# Fitting an antibody to a LexA family protein

How does an antibody grip a surface that is both greasy and charged? This site, on a LexA family protein from Bacillaceae, sets hydrophobic strands beside an acidic loop and scattered basic residues. A binder has to cover the nonpolar parts without leaving buried polar groups unpartnered.

Target: MGYEIVGPETVSGREVFGLLVKEDSMVGDGIYNGDTVIVVKQREISSSDIAVVAINEDEATLKRVKCEGEICMLMPSNPSLQPSLVPIKDVFIIGKVIQSRRYFE

Starting antibody Fv: VH: QVQLVQSGAEVKKPGASVKVSCKASGYSDNPYYMHWVRQAPGQGLEWMGTILDQSGATNYAQKFQGRVSMTRDTSTSTVYMELSSLRYEDTAVYYCARREYELDLETSILRPADKDYWGQGTLVTVSS VL: QSVLTQPASVSGSPGQSITISCTGTSSDLEDLKYVSWYQQHPGKAPKLMIYELNKRASGVSSRFSGSKSGNTASLTISGLQAEDEADYYCFSRLKGSSYVFGGGTKLTVL

Modelled complex:
């Protein structure tokens, strides 16, 4: 299964892209490996948003993010996974998830 | 496209401080570090530190810990580098350099972009 | 004392290939895959030539290439031209997300 590109289109007047999920970090929110999430590219994120985030120049992941002082907590939605603490200086917010899609073919 | 314009040359006495500005024009949604790099006359490039645009978080070279402060004003798209307790050896051209990162949709890896942006440099002369 | 060691100078004739080395000498360095190479002509800001070890920056001639072997990253310039005469710096990430330049290499085209 490839990825679904929403490309230069807008959803609610905002530019979005599609990203193939290759992880289990947000299964508690109904986002599974093989789903495509629709992401608004933006820097601003609230602690309740599901963010596309990277630590340094590494593989992006889906997490809720809360930062206080010099530390960010990256919070999965998966009972088998634990939150992680990372230095805020290493955290890149790429965007927020607004939709998920699943195909049964 | 992004362009970086730095504040003008400065002459300072030993013991003073200098604050160099770096103003961006143009817009980009990409996350980025602003690096500060200096070059003393006839010498090589020396990395001083970074400030991460999104958070304002800084990371300084050990050599400059305690003397350097990097800040940003998001409302004016301007980043500042302040160096205190100036010495004669701080005479140098000071550059800001913007390194942007992009998500590779094929691999989901955040990678540096295929270009960066440099300011024109600011000469700071420390002289009695 | 740079964590990244470069030769002070190299030279070549027009049309030849030359290689500039950049050797990691400290356990503080991260993986050499983060190495970038900068070209600097006198009086100008540095220009990014290579990033992520072997990727050419936008607009950079295919005559420039990057590689590594062991603890050494290398910049190779083929088909040497007069305008290639400049200073060249390797640049890489240290553990803890700080950065460092090599000491620089002056390339002379004879």
């Amino acid at each position: 299964m490839g990825y679904e590109i929403v490309g230069p289109e807008t959803v609610s007047g905002r530019e979005v892209f599609g990203l193939l999920v290759k992880e289990d970090s947000m299964v508690g929110d109904g986002i599974y490996n093989g789903d495509t999430v629709i992401v608004v590219k933006q820097r601003e994120i609230s602690s309740s948003d599901i963010a596309v985030v990277a630590i340094n120049e590494d593989e992006a992941t889906l997490k809720r993010v809360k930062c206080e002082g010099e530390i960010c907590m990256l919070m999965p939605s998966n009972p088998s996974l634990q939150p992680s603490l990372v230095p805020i200086k290493d955290v890149f917010i790429i965007g927020k998830v607004i939709q998920s899609r699943r195909y049964f073919e | 496209q992004v362009q970086l314009v730095q504040s003008g040359a400065e002459v300072k006495k030993p013991g003073a401080s200098v604050k160099v500005s770096c103003k961006a024009s143009g817009y980009s949604d990409n996350p980025y570090y602003m690096h500060w790099v200096r070059q003393a006359p006839g010498q090589g490039l020396e990395w001083m530190g970074t400030i991460l645009d999104q958070s304002g978080a800084t990371n300084y070279a050990q050599k400059f810990q305690g003397r350097v402060s990097m800040t940003r004003d998001t409302s004016t798209s301007t980043v500042y580098m302040e160096l205190s307790s100036l010495r004669y050896e701080d005479t140098a051209v000071y550059y800001c350099a913007r390194r942007e990162y992009e998500l590779d949709l094929e691999t989901s890896i955040l990678r540096p972009a295929d270009k960066d942006y440099w300011g024109q440099g600011t000469l700071v002369t420390v002289s009695s | 004392q740079s964590v990244l060691t470069q030769p002070a100078s190299v030279s070549g004739s027009p049309g030849q290939s030359i290689t500039i080395s950049c050797t990691g000498t400290s356990s503080d360095l991260e993986d050499l895959k983060y190495v970038s190479w900068y070209q600097q002509h006198p009086g100008k800001a540095p220009k990014l030539m290579i990033y992520e070890l072997n990727k050419r920056a936008s607009g950079v001639s295919s005559r420039f290439s990057g590689s590594k072997s062991g603890n050494t990253a290398s910049l190779t310039i083929s088909g040497l031209q007069a305008e290639d005469e400049a200073d060249y710096y390797c640049f890489s990430r240290l553990k803890g997300s700080s950065y460092v330049f090599g000491g620089g290499t002056k390339l002379t085209v004879l």

Binder residues are labelled HC (heavy chain) or LC (light chain), and unlabelled residues are the target's. Numbering is sequential along each chain. All structures and binding effects are computed, not measured, and may be mistaken. Each candidate is built on the current lead and compared with it.

## 1. HC L52→Q

Q: In CDR-H2, HC L52 rests against K89 and F92. What does glutamine do there?

A: Predicted binding is about the same, so the starting design remains the current lead. Glutamine trades those contacts for a hydrogen bond to the V91 backbone, apparently an even exchange.

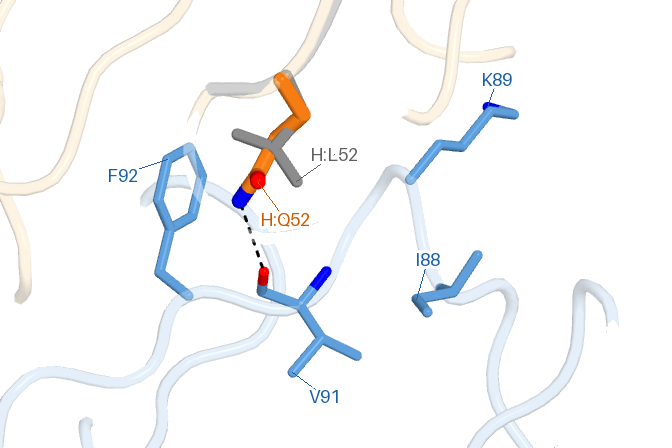
HC L52→Q near I88, K89, V91 and F92, with the old side chain gray, the new one orange and target residues blue. Throughout, dashed lines are the polar contacts of just the one model drawn; the description keeps to bonds found in a majority of the models.

## 2. HC S108→R

Q: HC S108, in CDR-H3, forms a backbone-to-backbone hydrogen bond with A60. What if it becomes arginine?

A: The mutation is predicted to stabilize the complex and is carried forward. Arginine keeps that bond, lies against L19 and K22, and forms a salt bridge with E59. The added contacts probably outweigh any repulsion from K22.

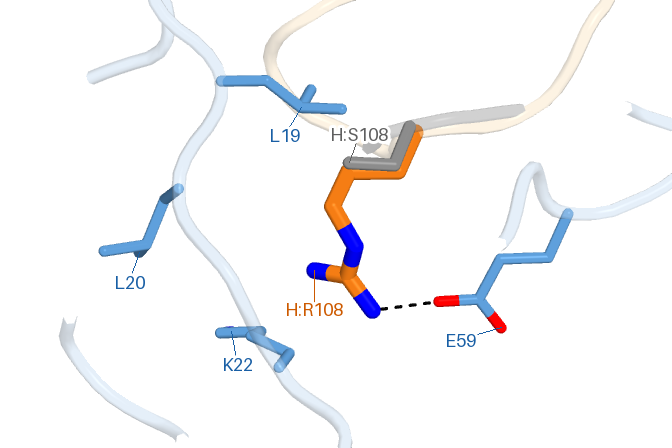
HC S108→R with L19, L20, K22 and E59.

## 3. HC L52→Q, HC Q54→W and LC N54→S

Q: HC L52 touches K89 and F92. HC Q54 touches R43 and I93, hydrogen-bonding to the latter's backbone, while LC N54 has no steady contact. How do these mutations fare together?

A: Predicted binding is stronger, and all three enter the current lead. Tryptophan nestles among R43, C67, C72, I88, V91 and I93 and hydrogen-bonds to the V91 backbone. HC Q52 bonds to the backbones of I88, K89 and V91, and LC S54 stays clear of the target. Filling a largely hydrophobic pocket plausibly helps, but tryptophan is never tested alone.

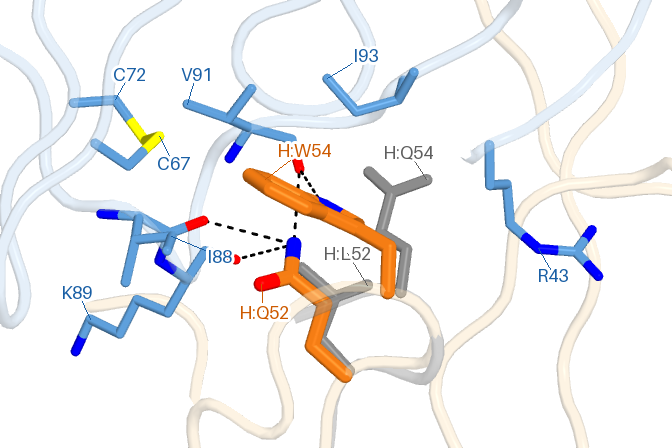
HC Q54→W and HC L52→Q with R43, C67, C72, I88, K89, V91 and I93.

## 4. HC I109→N

Q: HC I109 leans on D58 and E59 in the acidic loop. Does asparagine suit these neighbors?

A: The modelled interaction gets much weaker. No reliable pose emerges, so the cause is uncertain, though isoleucine's branched, nonpolar bulk may brace CDR-H3 against the loop.

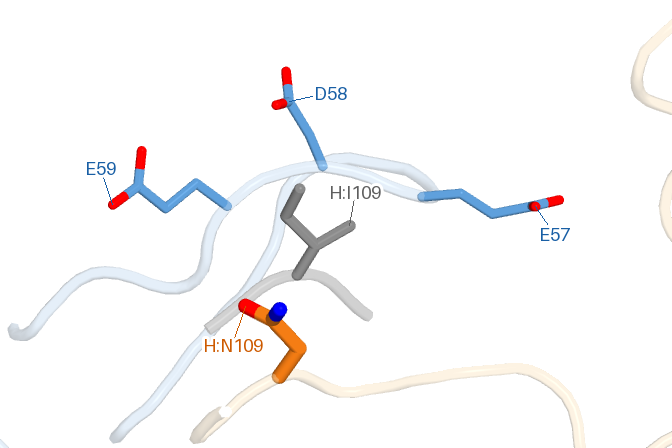
HC I109→N overlaid on the earlier design's pose, with E57, D58 and E59.

## 5. HC L105→W

Q: HC L105 touches F17 from CDR-H3. What happens with a larger ring system here?

A: It is predicted to destabilize the complex sharply. Tryptophan reaches both F17 and L19, but HC L103 loses F17 and HC I109 loses D58. Its bulk seems to displace its neighbors.

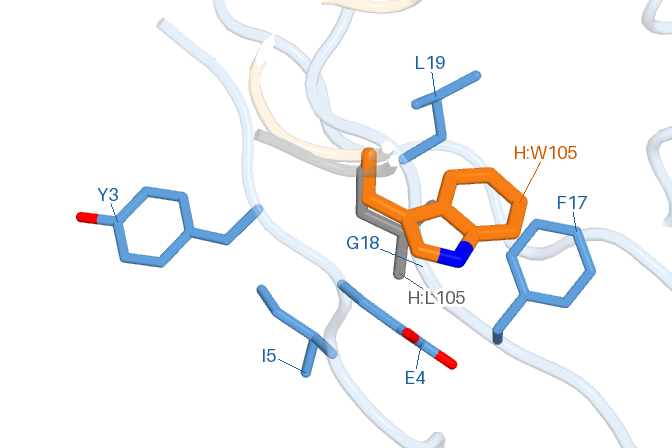
HC L105→W with Y3, F17 and L19.

## 6. HC Y101→V

Q: HC Y101, also in CDR-H3, lies against E57 and F92. Can valine do the same job?

A: Predicted binding is far weaker. Valine keeps only F92, and hydrogen bonds from HC Y33 to the K89 backbone and from HC Q52 to the I88 and K89 backbones disappear. The ring may help position the surrounding interface.

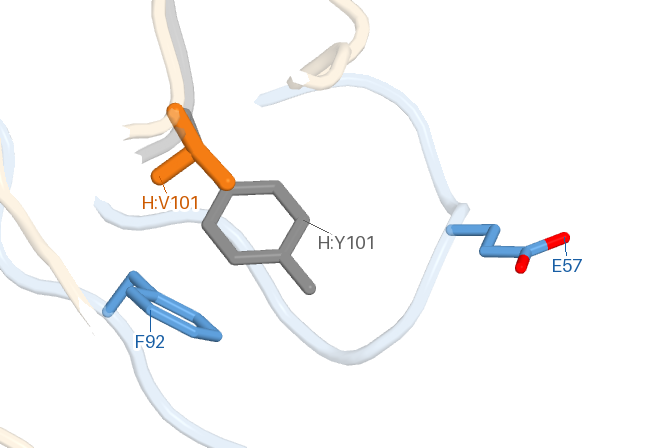
HC Y101→V with E57 and F92.

## 7. HC L105→Y

Q: How does tyrosine compare with HC L105 as a partner for F17?

A: The modelled interaction hardly changes, and leucine stays. Tyrosine keeps F17, while HC L103 loses A60. A single ring apparently fits here without adding anything.

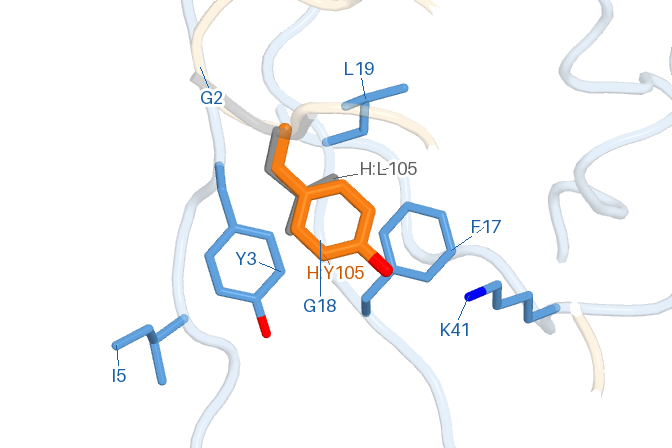
HC L105→Y with Y3, F17, L19 and K41.

## 8. HC L103→R

Q: HC L103 sits among F17, L19, A60 and I94. What does arginine make of this spot?

A: The mutation is predicted to weaken binding severely. Its pose is too uncertain to read, but burying a charge among nonpolar side chains is a likely cost.

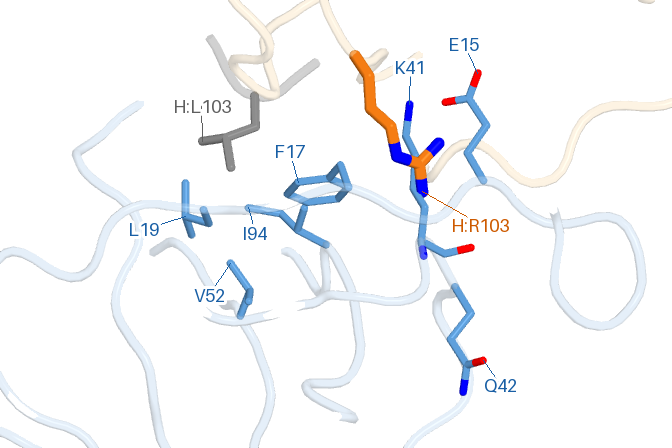
HC L103→R superimposed on the earlier design's pose, with F17, L19, V52 and I94.

## 9. HC W54→Y, HC R108→G and HC I109→S

Q: HC W54 fills the pocket by C67 and C72, HC R108 pairs with E59, and HC I109 touches D58 and E59. What if all three shrink?

A: Together they are predicted to destabilize the complex greatly. Tyrosine touches only I45 and I93, glycine keeps just the A60 backbone bond, and serine merely grazes the acidic loop. Lost packing probably matters, though the blame cannot be assigned to one mutation.

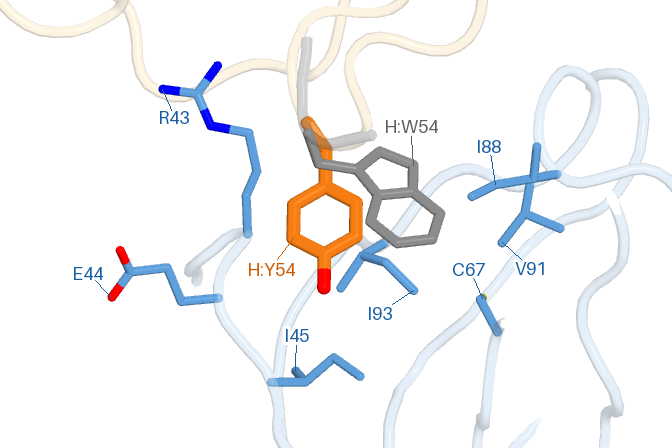
HC W54→Y with R43, I45, C67, I88, V91 and I93.

## 10. LC Y34→H

Q: In CDR-L1, LC Y34 rests on E57. What changes with histidine?

A: Predicted binding holds steady, and tyrosine is retained. Histidine only brushes E57, suggesting that this contact contributes little.

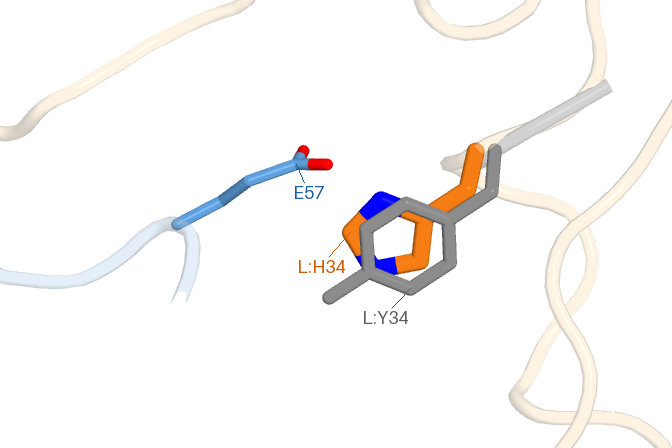
LC Y34→H with E57.

## 11. HC L105→F, HC R108→G and HC I109→Q

Q: HC L105 touches F17, HC R108 spans L19, K22 and E59, and HC I109 meets D58 and E59. How does this new trio compare?

A: The modelled interaction gets far weaker. Phenylalanine touches Y3 instead of F17, and glycine gives up the salt bridge, while glutamine preserves isoleucine's contacts. Several losses may be adding up.

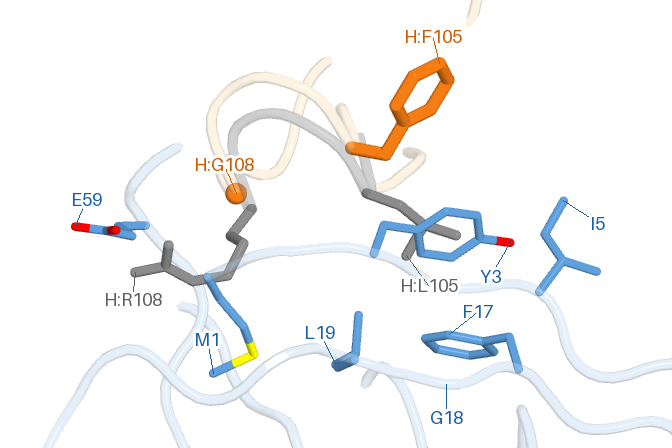
HC R108→G and HC L105→F with Y3, F17, L19 and E59.

## 12. HC Y27→E

Q: HC Y27, in CDR-H1, scarcely reaches G13. Does a negative charge matter here?

A: Predicted binding is essentially unchanged, as is the current lead. Glutamate finds no lasting partner, which fits a position on the fringe of the interface.

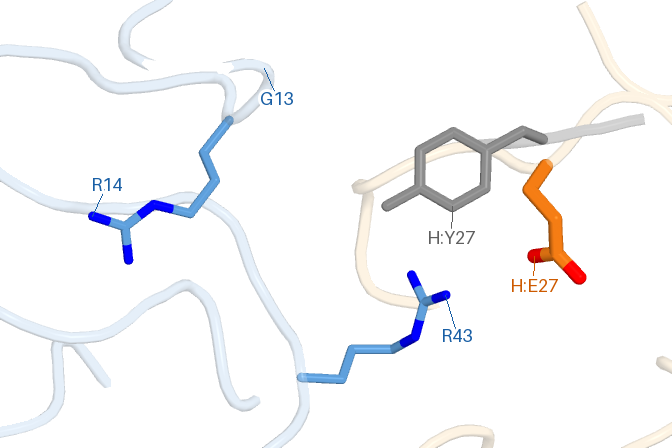
HC Y27→E with G13, R14 and R43.

## 13. HC Q52→D, HC L110→S and HC P112→N

Q: HC Q52 bonds to the backbone around K89. In CDR-H3, HC L110 covers A54, F92 and I94 and bonds backbone-to-backbone with D58, while HC P112 touches E57. What follows from replacing all three?

A: The set is predicted to weaken binding drastically. With no dependable pose, explanations are tentative. Aspartate cannot donate glutamine's side-chain hydrogen bonds, serine covers little hydrophobic surface, and losing proline may loosen the loop.

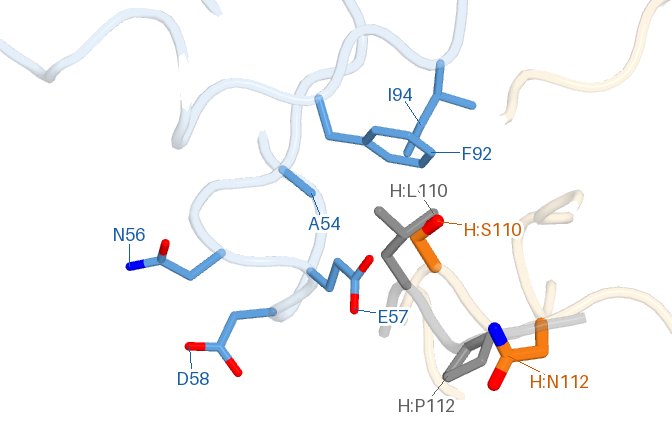
HC L110→S and HC P112→N with A54, E57, D58, F92 and I94.

## 14. HC R108→N

Q: HC R108 contacts L19 and K22 and forms a salt bridge with E59. What about a neutral amide instead?

A: The modelled interaction is about as strong as before, and arginine stays. Asparagine keeps the A60 bond and K22 contact and hydrogen-bonds to the L20 backbone, while HC E106 gains a backbone hydrogen bond with K22. These bonds may offset the lost salt bridge.

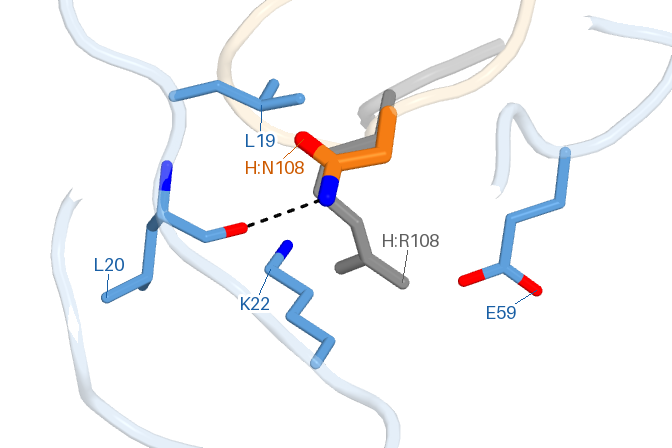
HC R108→N with L19, L20, K22 and E59.

## 15. HC N59→S, HC L105→H and HC R108→N

Q: HC N59 touches K89 from CDR-H2, HC L105 touches F17, and HC R108 pairs with E59. How does this combination behave?

A: Predicted binding is much weaker. Serine hardly reaches K89, histidine touches Y3 instead of F17, and asparagine meets G2 without bonding to L20. Since HC R108→N alone is tolerated, the other mutations, or their interplay with it, are the likelier cause.

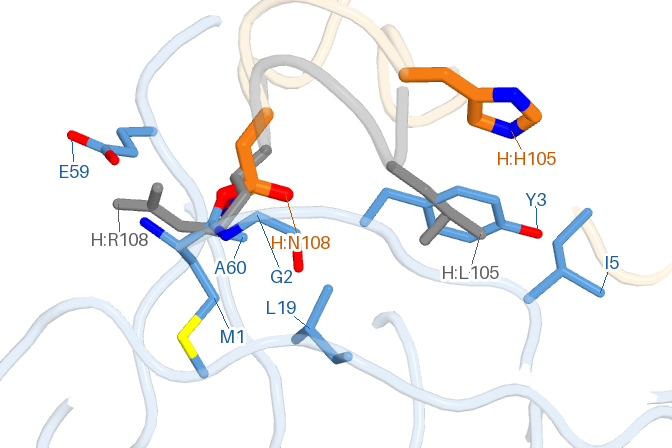
HC R108→N and HC L105→H with G2, Y3, L19 and E59.

## 16. HC R108→G

Q: HC R108 meets L19, K22 and E59 and bonds to the A60 backbone. What does glycine do on its own?

A: It is predicted to weaken binding, though less than the combinations containing it. The backbone bond survives, but the other contacts vanish and HC L103 loses A60 and I94. A side chain with polar partners, whether arginine or asparagine, probably steadies this loop.

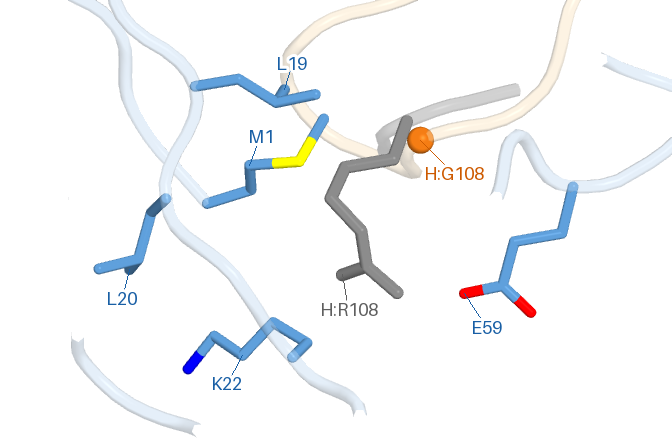
HC R108→G with L19, L20, K22 and E59.

## 17. HC Y33→R

Q: HC Y33, in CDR-H1, lies on F92 and hydrogen-bonds to the K89 backbone. What happens with arginine?

A: The modelled interaction gets stronger, making this candidate the current lead. Arginine keeps both contacts and adds a hydrogen bond to N56, as does LC S97, although HC P31 loses F92. A long side chain with several hydrogen-bond donors seems to suit this border between nonpolar and polar surface.

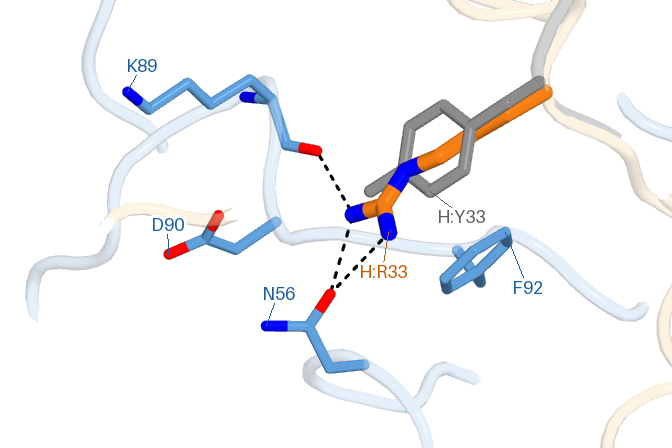
HC Y33→R with N56, K89, D90 and F92.

## What this target wants

The best design overall is candidate 17, with a confidently modelled interface and far stronger predicted binding than the start. It carries HC Y33→R, HC L52→Q, HC Q54→W, HC S108→R and LC N54→S.

Final sequence: VH: QVQLVQSGAEVKKPGASVKVSCKASGYSDNPYRMHWVRQAPGQGLEWMGTIQDWSGATNYAQKFQGRVSMTRDTSTSTVYMELSSLRYEDTAVYYCARREYELDLETRILRPADKDYWGQGTLVTVSS VL: QSVLTQPASVSGSPGQSITISCTGTSSDLEDLKYVSWYQQHPGKAPKLMIYELSKRASGVSSRFSGSKSGNTASLTISGLQAEDEADYYCFSRLKGSSYVFGGGTKLTVL

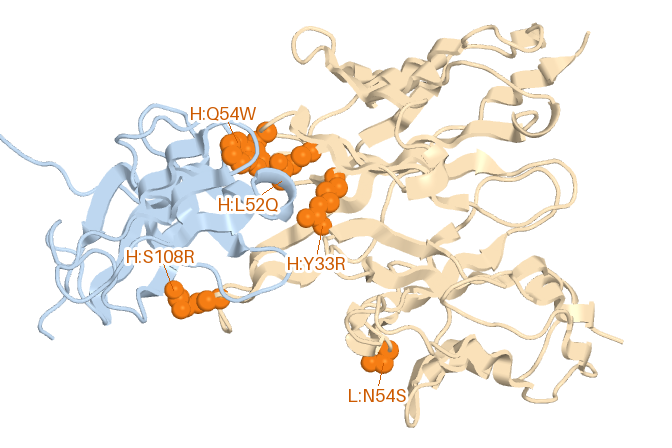
The whole final complex, with the target pale blue, the binder pale orange and side chains that differ from the start as orange spheres.

The predictions favor nonpolar cover for the target's strands: leucine at HC 103 for F17, L19 and I94, leucine or tyrosine at HC 105, and tyrosine at HC 101 across F92 and E57. Isoleucine at HC 109 suits the acidic loop. Tryptophan at HC 54, glutamine at HC 52 and leucine at HC 110 also look valuable, though that evidence comes from combined mutations.

Around this core, the predictions favor hydrogen-bond donors: arginine at HC 33 for N56 and the K89 backbone, and arginine or asparagine at HC 108. HC 27 and LC 34 appear forgiving. Choices to avoid, on the same predictions, are arginine at HC 103, tryptophan at HC 105, valine at HC 101, glycine at HC 108 and asparagine at HC 109.